Mutating a nanobody against the phosphocarrier protein HPr

The nanobody covered a largely helical patch on the phosphocarrier protein HPr from the Terrabacteria group. Helices offered a mix of hydrophobic and polar side chains, the adjoining loops carried lysines, and a strand contributed an asparagine. Every structure and effect described here came from computational prediction, and none was measured.

Target sequence: MEIKIKIIDPIGLHARPASIVVQQASKFKSNIKLIANGKEANLKSIMSIMALGVKTNTEITIIADGNDAKEALEKIKKTMQENKLI

Starting nanobody: DVQLVESGGGLVQPGGSLRLSCAASGFTFRYALLGWFRQAPGKEREFIGAIWPNLGLTYYADSEQGRFTISRDNSKNTLYLQMNSLRPEDTAVYYCAKIKREGELSRFPEKYDYWGQGTLVTVSS

Predicted starting complex, target first:
Amino acid sequence: MEIKIKIIDPIGLHARPASIVVQQASKFKSNIKLIANGKEANLKSIMSIMALGVKTNTEITIIADGNDAKEALEKIKKTMQENKLI
Amino acid sequence: DVQLVESGGGLVQPGGSLRLSCAASGFTFRYALLGWFRQAPGKEREFIGAIWPNLGLTYYADSEQGRFTISRDNSKNTLYLQMNSLRPEDTAVYYCAKIKREGELSRFPEKYDYWGQGTLVTVSS
Repeated sequence: MEIKIKIIDPIGLHARPASIVVQQASKFKSNIKLIANGKEANLKSIMSIMALGVKTNTEITIIADGNDAKEALEKIKKTMQENKLI
Repeated sequence: DVQLVESGGGLVQPGGSLRLSCAASGFTFRYALLGWFRQAPGKEREFIGAIWPNLGLTYYADSEQGRFTISRDNSKNTLYLQMNSLRPEDTAVYYCAKIKREGELSRFPEKYDYWGQGTLVTVSS
């Protein structure tokens, strides 16, 4: 199950936004990946996300696999919207 | 061998404070994501919070009401839980735990592969 979204935060997915996303992802049992620029990161690992170097205007794909995958994607997207990351 | 040993539990009156310690060995402490859990009688283990290794960031369960503080001292390979304003419902065995997947944050006990034996905290008049 997946969603595609575009980062609008002026700096990108830096430490503070990454922490917000990781904390939300950690609430779900599904395996959750972030794909950007052909690279993949564990959305529950802040160091993995920051290593991607996601910049503003980057389209990312979030993929969730597990019984709570739908709820996970909905909540992560909502959290990112509320924090103006997308 | 990975070892986690909790200490500092005991009997305390409501409103009191305790500081729990978790002495760690057998792994590179400064690179580990570590967390605190508790288990009250007849209940499942409940996530309290965790601390990231490299950033000093902490994450607390949504139910946490700001009474507990997690910290770490890499020079002593020790994780701490400072508990203030203790209530009878805080009575539980408190565990420290190490995450299975390096750097992954999770509130679920099955994502942690090493556990201490626990330290009992009793809050009672």

Residues are numbered sequentially along each chain, not by an antibody scheme. At the start, the binder's CDR2 loop rested W52, L55 and Y59 on the patch formed by target V22, Q23 and I46. Its CDR3 loop reached from that patch to target S26 through K29, N42 and K44. Binder D62 and E110 formed salt bridges with target K27 and K29, respectively. Each design was compared with its parent sequence, the best one found up to that point.

Design 1. The binder with E104L was predicted to fall far short of the parent sequence. In CDR3, E104 had hydrogen-bonded to target N42 and lain against target K44. Leucine offered neither a hydrogen-bonding side chain nor a charge to complement the lysine, which may be why no reliable binding arrangement emerged.

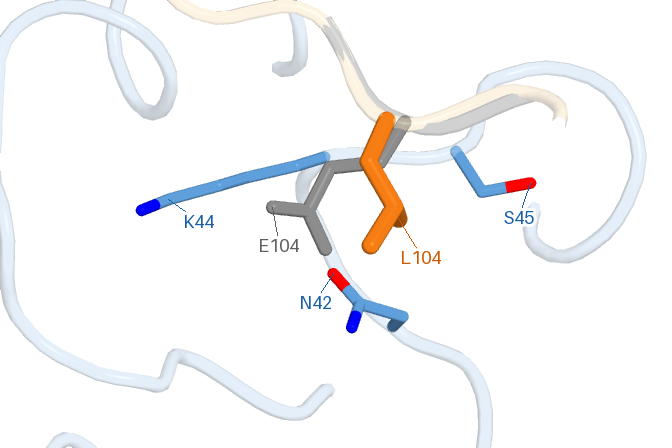
E104L beside target N42, K44 and S45, with the old side chain in gray, the new one in orange and target residues in blue. These views use one predicted model apiece and draw its polar contacts as dashes; the text follows the consensus of the predictions, so the two can differ.

Design 2. Y59D seemed to hurt predicted binding. The CDR2 tyrosine had leaned on target Q23, whereas the mutant could not be placed with confidence. Aspartate, much shorter and charged, probably could not replace the broad surface of the ring.

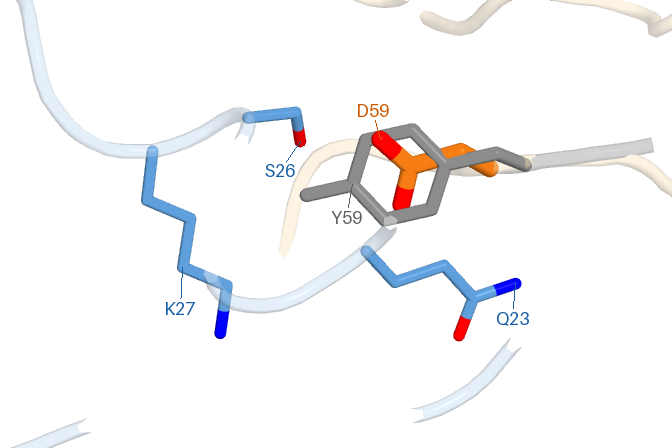
Y59D with target Q23, S26 and K27.

Design 3. For F108Y, the computed binding outlook was strongly negative. F108 in CDR3 had nestled against target K27, F28 and K29, and with tyrosine the docking became uncertain. The only addition was a hydroxyl, suggesting that the site lacked room or a partner for a polar group at the ring's tip.

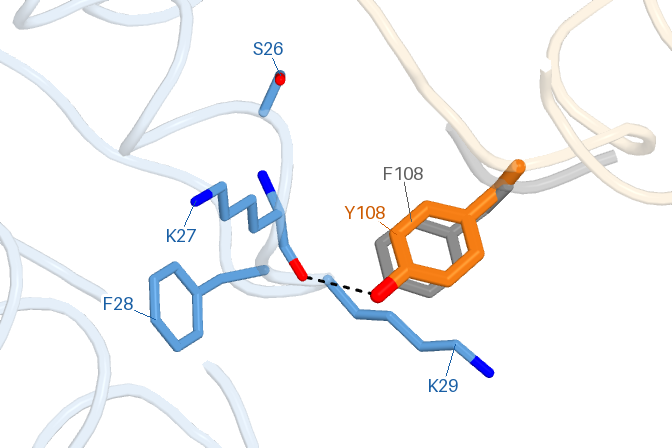
F108Y alongside target S26, K27, F28 and K29.

Design 4. The binder with W52F was predicted to outbind the parent sequence. In CDR2, tryptophan had touched target V22 and I46; phenylalanine reached S19 and Q23 as well. Binder L57 met target R16, and binder E102 and G103 gained backbone hydrogen bonds with target S45 and I46, respectively, although binder L55 left target I46 and binder L105 left target Q23. The smaller ring perhaps let the loops settle more closely. W52F was carried forward.

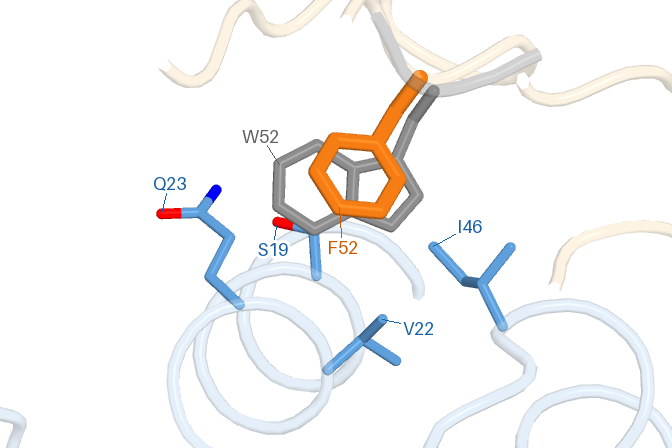
W52F with target S19, V22, Q23 and I46, the old binder overlaid on the new pose.

Design 5. E104L, now alongside W52F, appeared to damage modelled binding severely. The glutamate had still bonded to target N42 and rested on target K44, and leucine again left the complex ill defined. The revised CDR2 contacts evidently could not compensate.

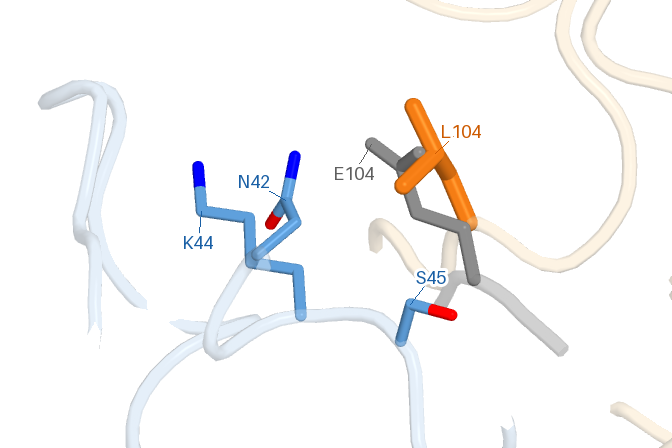
E104L near target N42, K44 and S45.

Design 6. With E104Y, the predicted outlook for binding was much poorer. No dependable pose replaced the one in which glutamate met target N42 and K44. Although capable of hydrogen bonding, the bulky, neutral tyrosine was presumably a poor substitute for a flexible carboxylate.

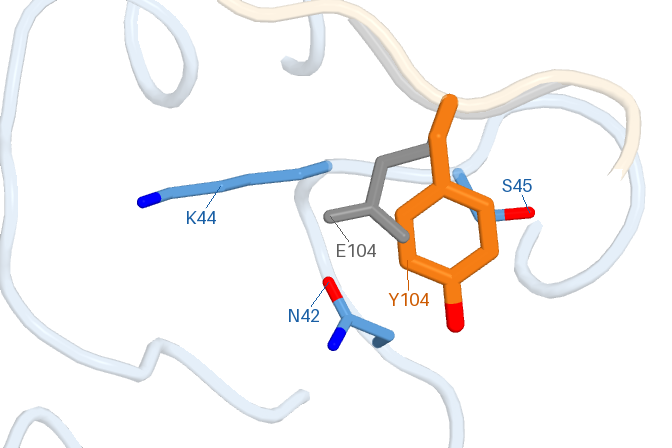
E104Y with target N42, K44 and S45.

Design 7. The binder with F108E underperformed the parent sequence by a wide margin in the prediction, and its position on HPr was unclear. The ring had covered target K27, F28 and K29. Despite their charge, lysines have long hydrocarbon stems, and packing against these probably mattered more here than supplying an opposite charge.

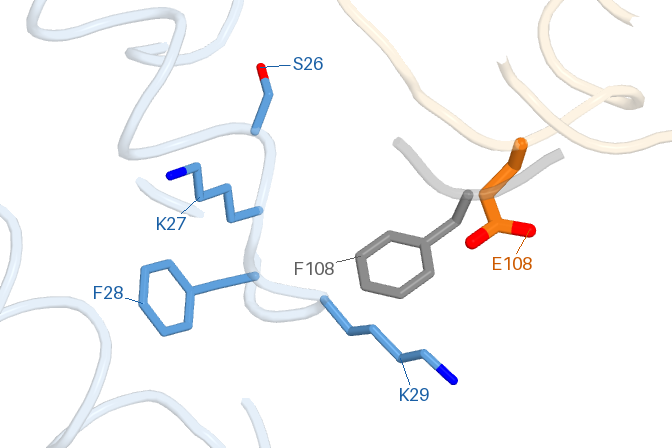
F108E next to target S26, K27, F28 and K29.

Design 8. Y59W looked very harmful to computed binding. Tyrosine had lain against target Q23, but tryptophan yielded no trustworthy arrangement. Together with the aspartate result, this suggested a site suited to a tyrosine-sized ring, where aromatic character alone was not enough.

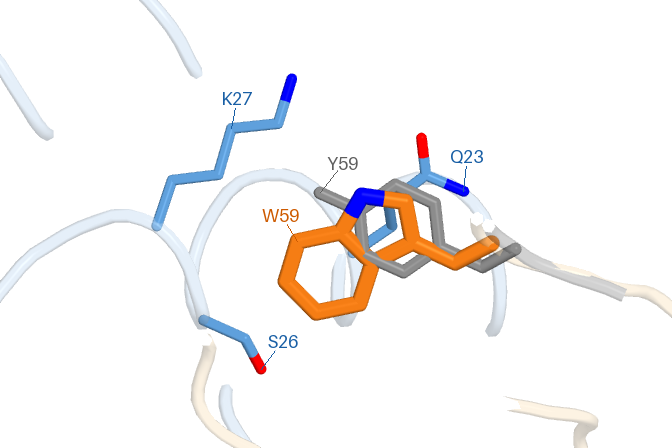
Y59W beside target Q23, S26 and K27.

Design 9. The expected effect of E102F on binding was negative. E102 in CDR3 had made a backbone hydrogen bond to target S45, while phenylalanine found no lasting contact. Binder F52 also lost target S19 and Q23, and binder L57 lost target R16, so the disturbance appeared to spread to CDR2.

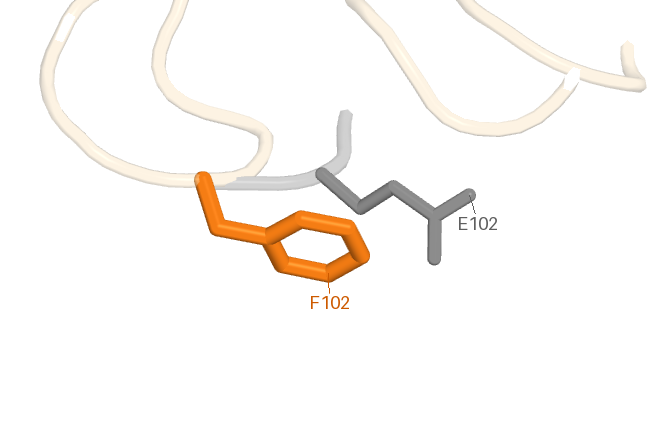
E102F, with no target residue near enough to be drawn.

Design 10. The binder with G103W was predicted to bind far less well than the parent sequence. The CDR3 glycine had joined target I46 through a hydrogen bond between their backbones, and the mutant had no convincing placement. A large side chain probably obstructed that close approach.

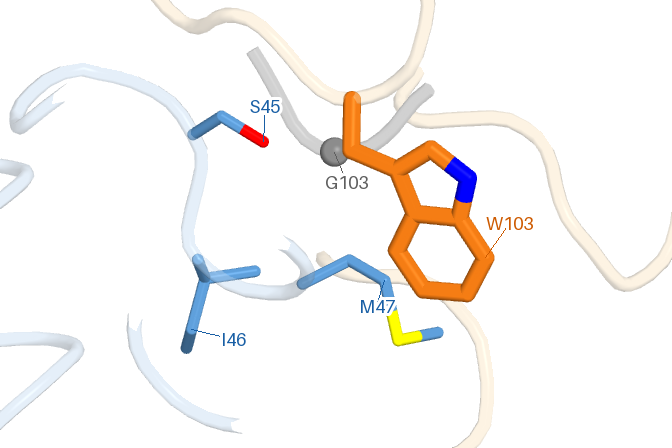
G103W with target S45, I46 and M47.

Design 11. R107V seemed to help predicted binding. The CDR3 arginine had packed against target K27, bringing positive charges together. Valine kept that packing and the backbone hydrogen bond with target S26, and also pressed against S26, while binder L105 regained target Q23. Relief of repulsion and a snugger fit were both plausible causes. R107V joined W52F in the parent sequence.

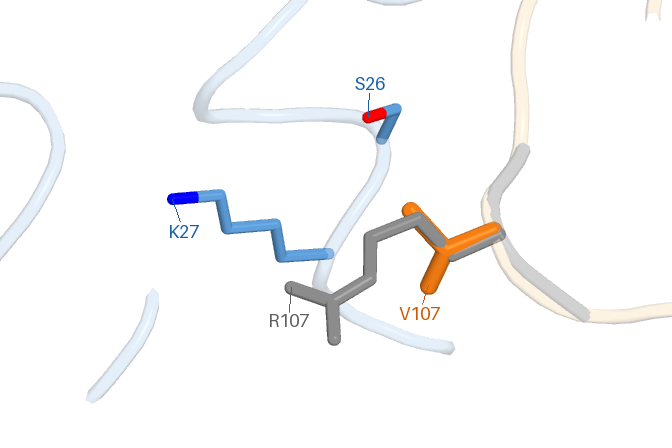
R107V next to target S26 and K27.

Design 12. For K111Q, the modelled binding outlook was unfavorable. K111 in CDR3 had only grazed target K29, and glutamine made no consistent contact. So small a change at the interface did not explain the result.

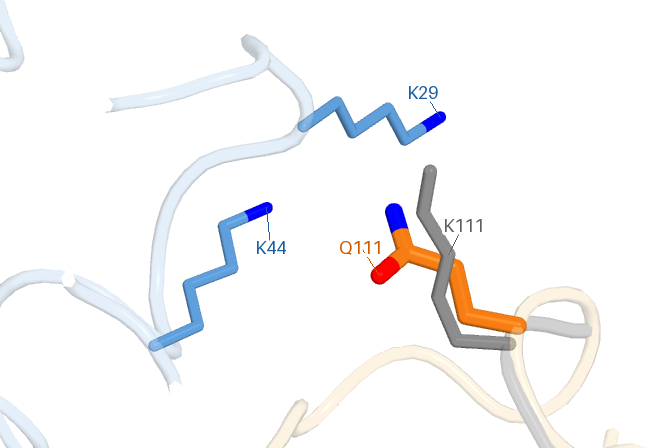
K111Q with target K29 and K44.

Design 13. The binder with S106G trailed far behind the parent sequence in computed binding and could not be positioned reliably. S106 had merely brushed target S26, so direct contact explained little. Glycine may have loosened CDR3, whose neighboring residues needed to lie precisely against the target.

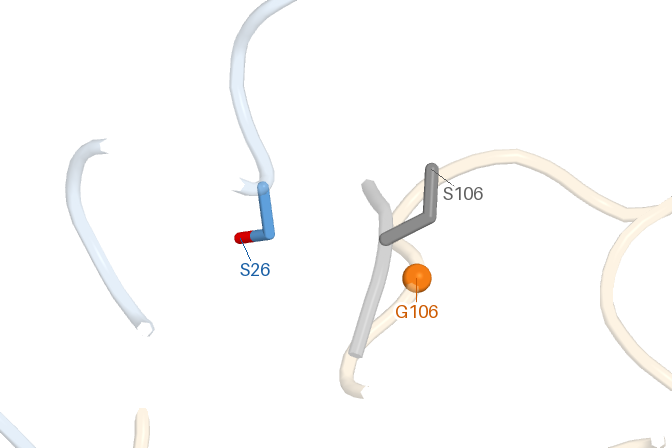
S106G beside target S26.

Design 14. G103L appeared to weaken predicted binding greatly. Leucine touched target M47, but glycine's backbone hydrogen bond with target I46 disappeared. Binder F52 also parted from target S19 and Q23, and binder P53 from target I46. As with tryptophan, a side chain here seemed to prevent proper seating, even though it made a contact of its own.

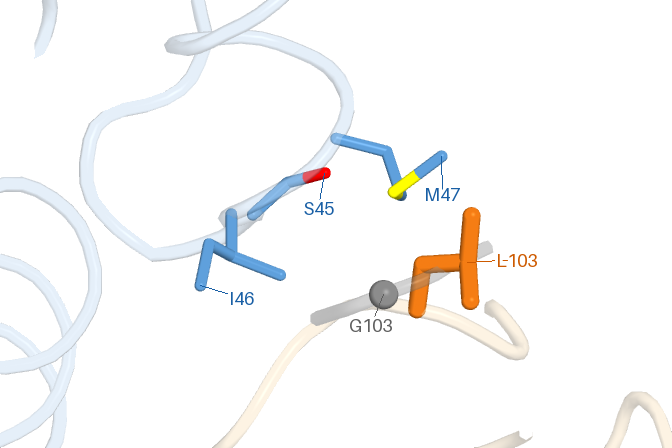
G103L near target S45, I46 and M47.

Design 15. With E102Q, the binding forecast was negative. The backbone hydrogen bond to target S45 survived, although binder L105 slipped away from target Q23. Both glutamine and phenylalanine removed a negative charge, which may have mattered near this lysine-rich surface, but no salt bridge was seen to confirm it.

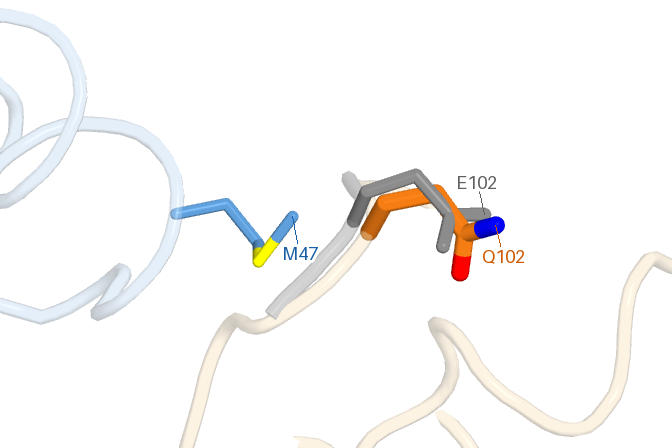
E102Q with target M47.

Design 16. The binder with R101E was expected to outbind the parent sequence. The CDR3 arginine had scarcely reached target N42, whereas glutamate hydrogen-bonded to it and packed against it. The carboxylate suited the asparagine's amide, and reversing the charge may also have helped near the target's lysines. R101E was kept.

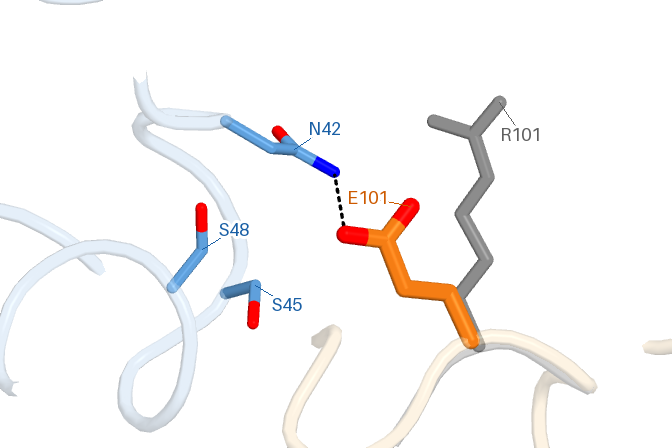
R101E alongside target N42, S45 and S48.

Design 17. F108L seemed to hurt modelled binding badly. Phenylalanine had spanned target K27, F28 and K29, but leucine reached only K29, and binder L57 lost target R16. Hydrophobicity alone was apparently insufficient without the broad, flat ring.

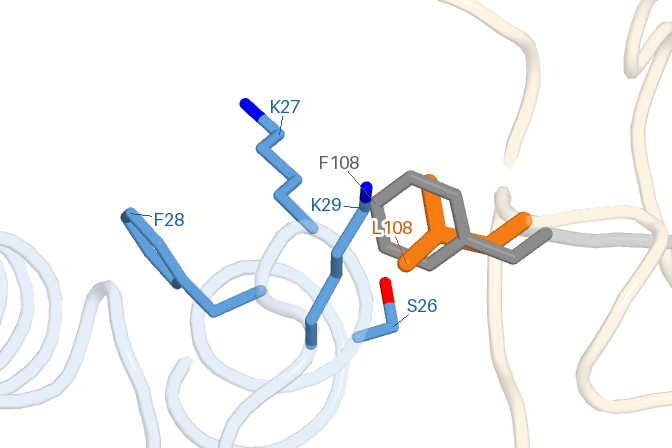
F108L with target S26, K27, F28 and K29.

Design 18. For E104Y, retried with R107V and R101E present, the predicted binding outlook was strongly negative. Tyrosine stayed against target K44 but lost glutamate's hydrogen bond to target N42 and its packing with target S45. Binder E101 also stopped packing against N42. The nearby acid evidently had not made E104 dispensable.

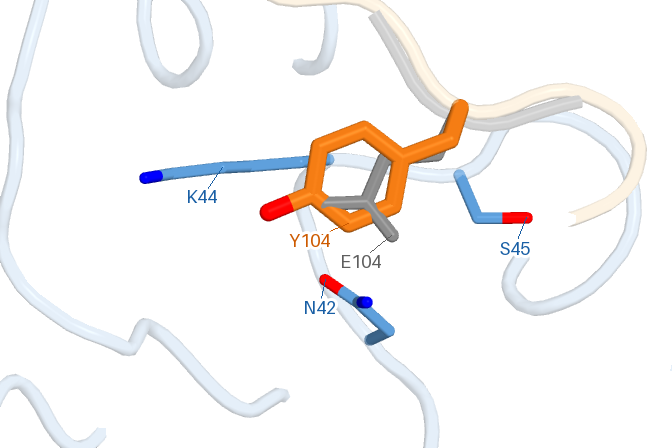
E104Y beside target N42, K44 and S45.

The best sequence overall was design 16, which combined W52F, R107V and R101E. It was predicted to bind far better than the starting nanobody, and its interface was modelled with confidence.

Final nanobody: DVQLVESGGGLVQPGGSLRLSCAASGFTFRYALLGWFRQAPGKEREFIGAIFPNLGLTYYADSEQGRFTISRDNSKNTLYLQMNSLRPEDTAVYYCAKIKEEGELSVFPEKYDYWGQGTLVTVSS

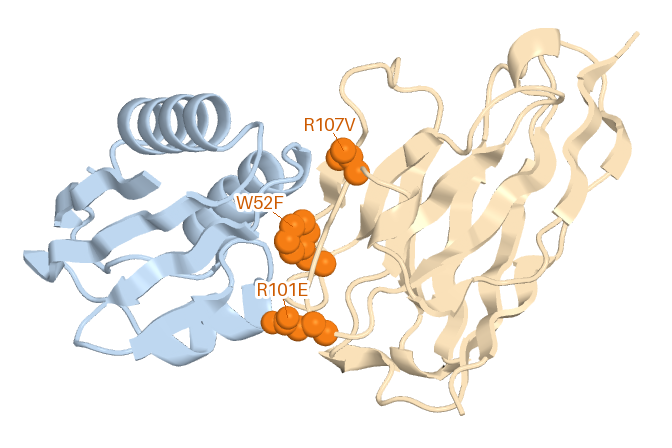
The whole final complex, with the target in pale blue, the binder in pale orange and the side chains that differ from the start as orange spheres.

For this target, the predictions favored closely fitted hydrophobic and aromatic side chains. Binder position 52 did better with phenylalanine than tryptophan against target S19, V22, Q23 and I46. Position 59 preferred tyrosine beside target Q23 and K27, and position 108 preferred phenylalanine across target K27 to K29. Binder L105, never mutated, covered target V22, Q23 and S26.

They also favored a CDR3 whose backbone lay against HPr, with binder G103, L105 and V107 bonded to target I46, K44 and S26, respectively. Glutamates suited binder positions 101 and 104, beside target N42, as well as position 102. Binder D62 and E110 kept their salt bridges to target K27 and K29, though their contributions went untested.

The changes to avoid in the binder, according to the predictions, were adding bulk at 103, introducing glycine at 106, removing the acids at 102 or 104, and altering the rings at 59 or 108. Replacing the arginines with glutamate at 101 and valine at 107 helped, yet lysine was preferred to glutamine at 111, so positive charge was best judged one position at a time.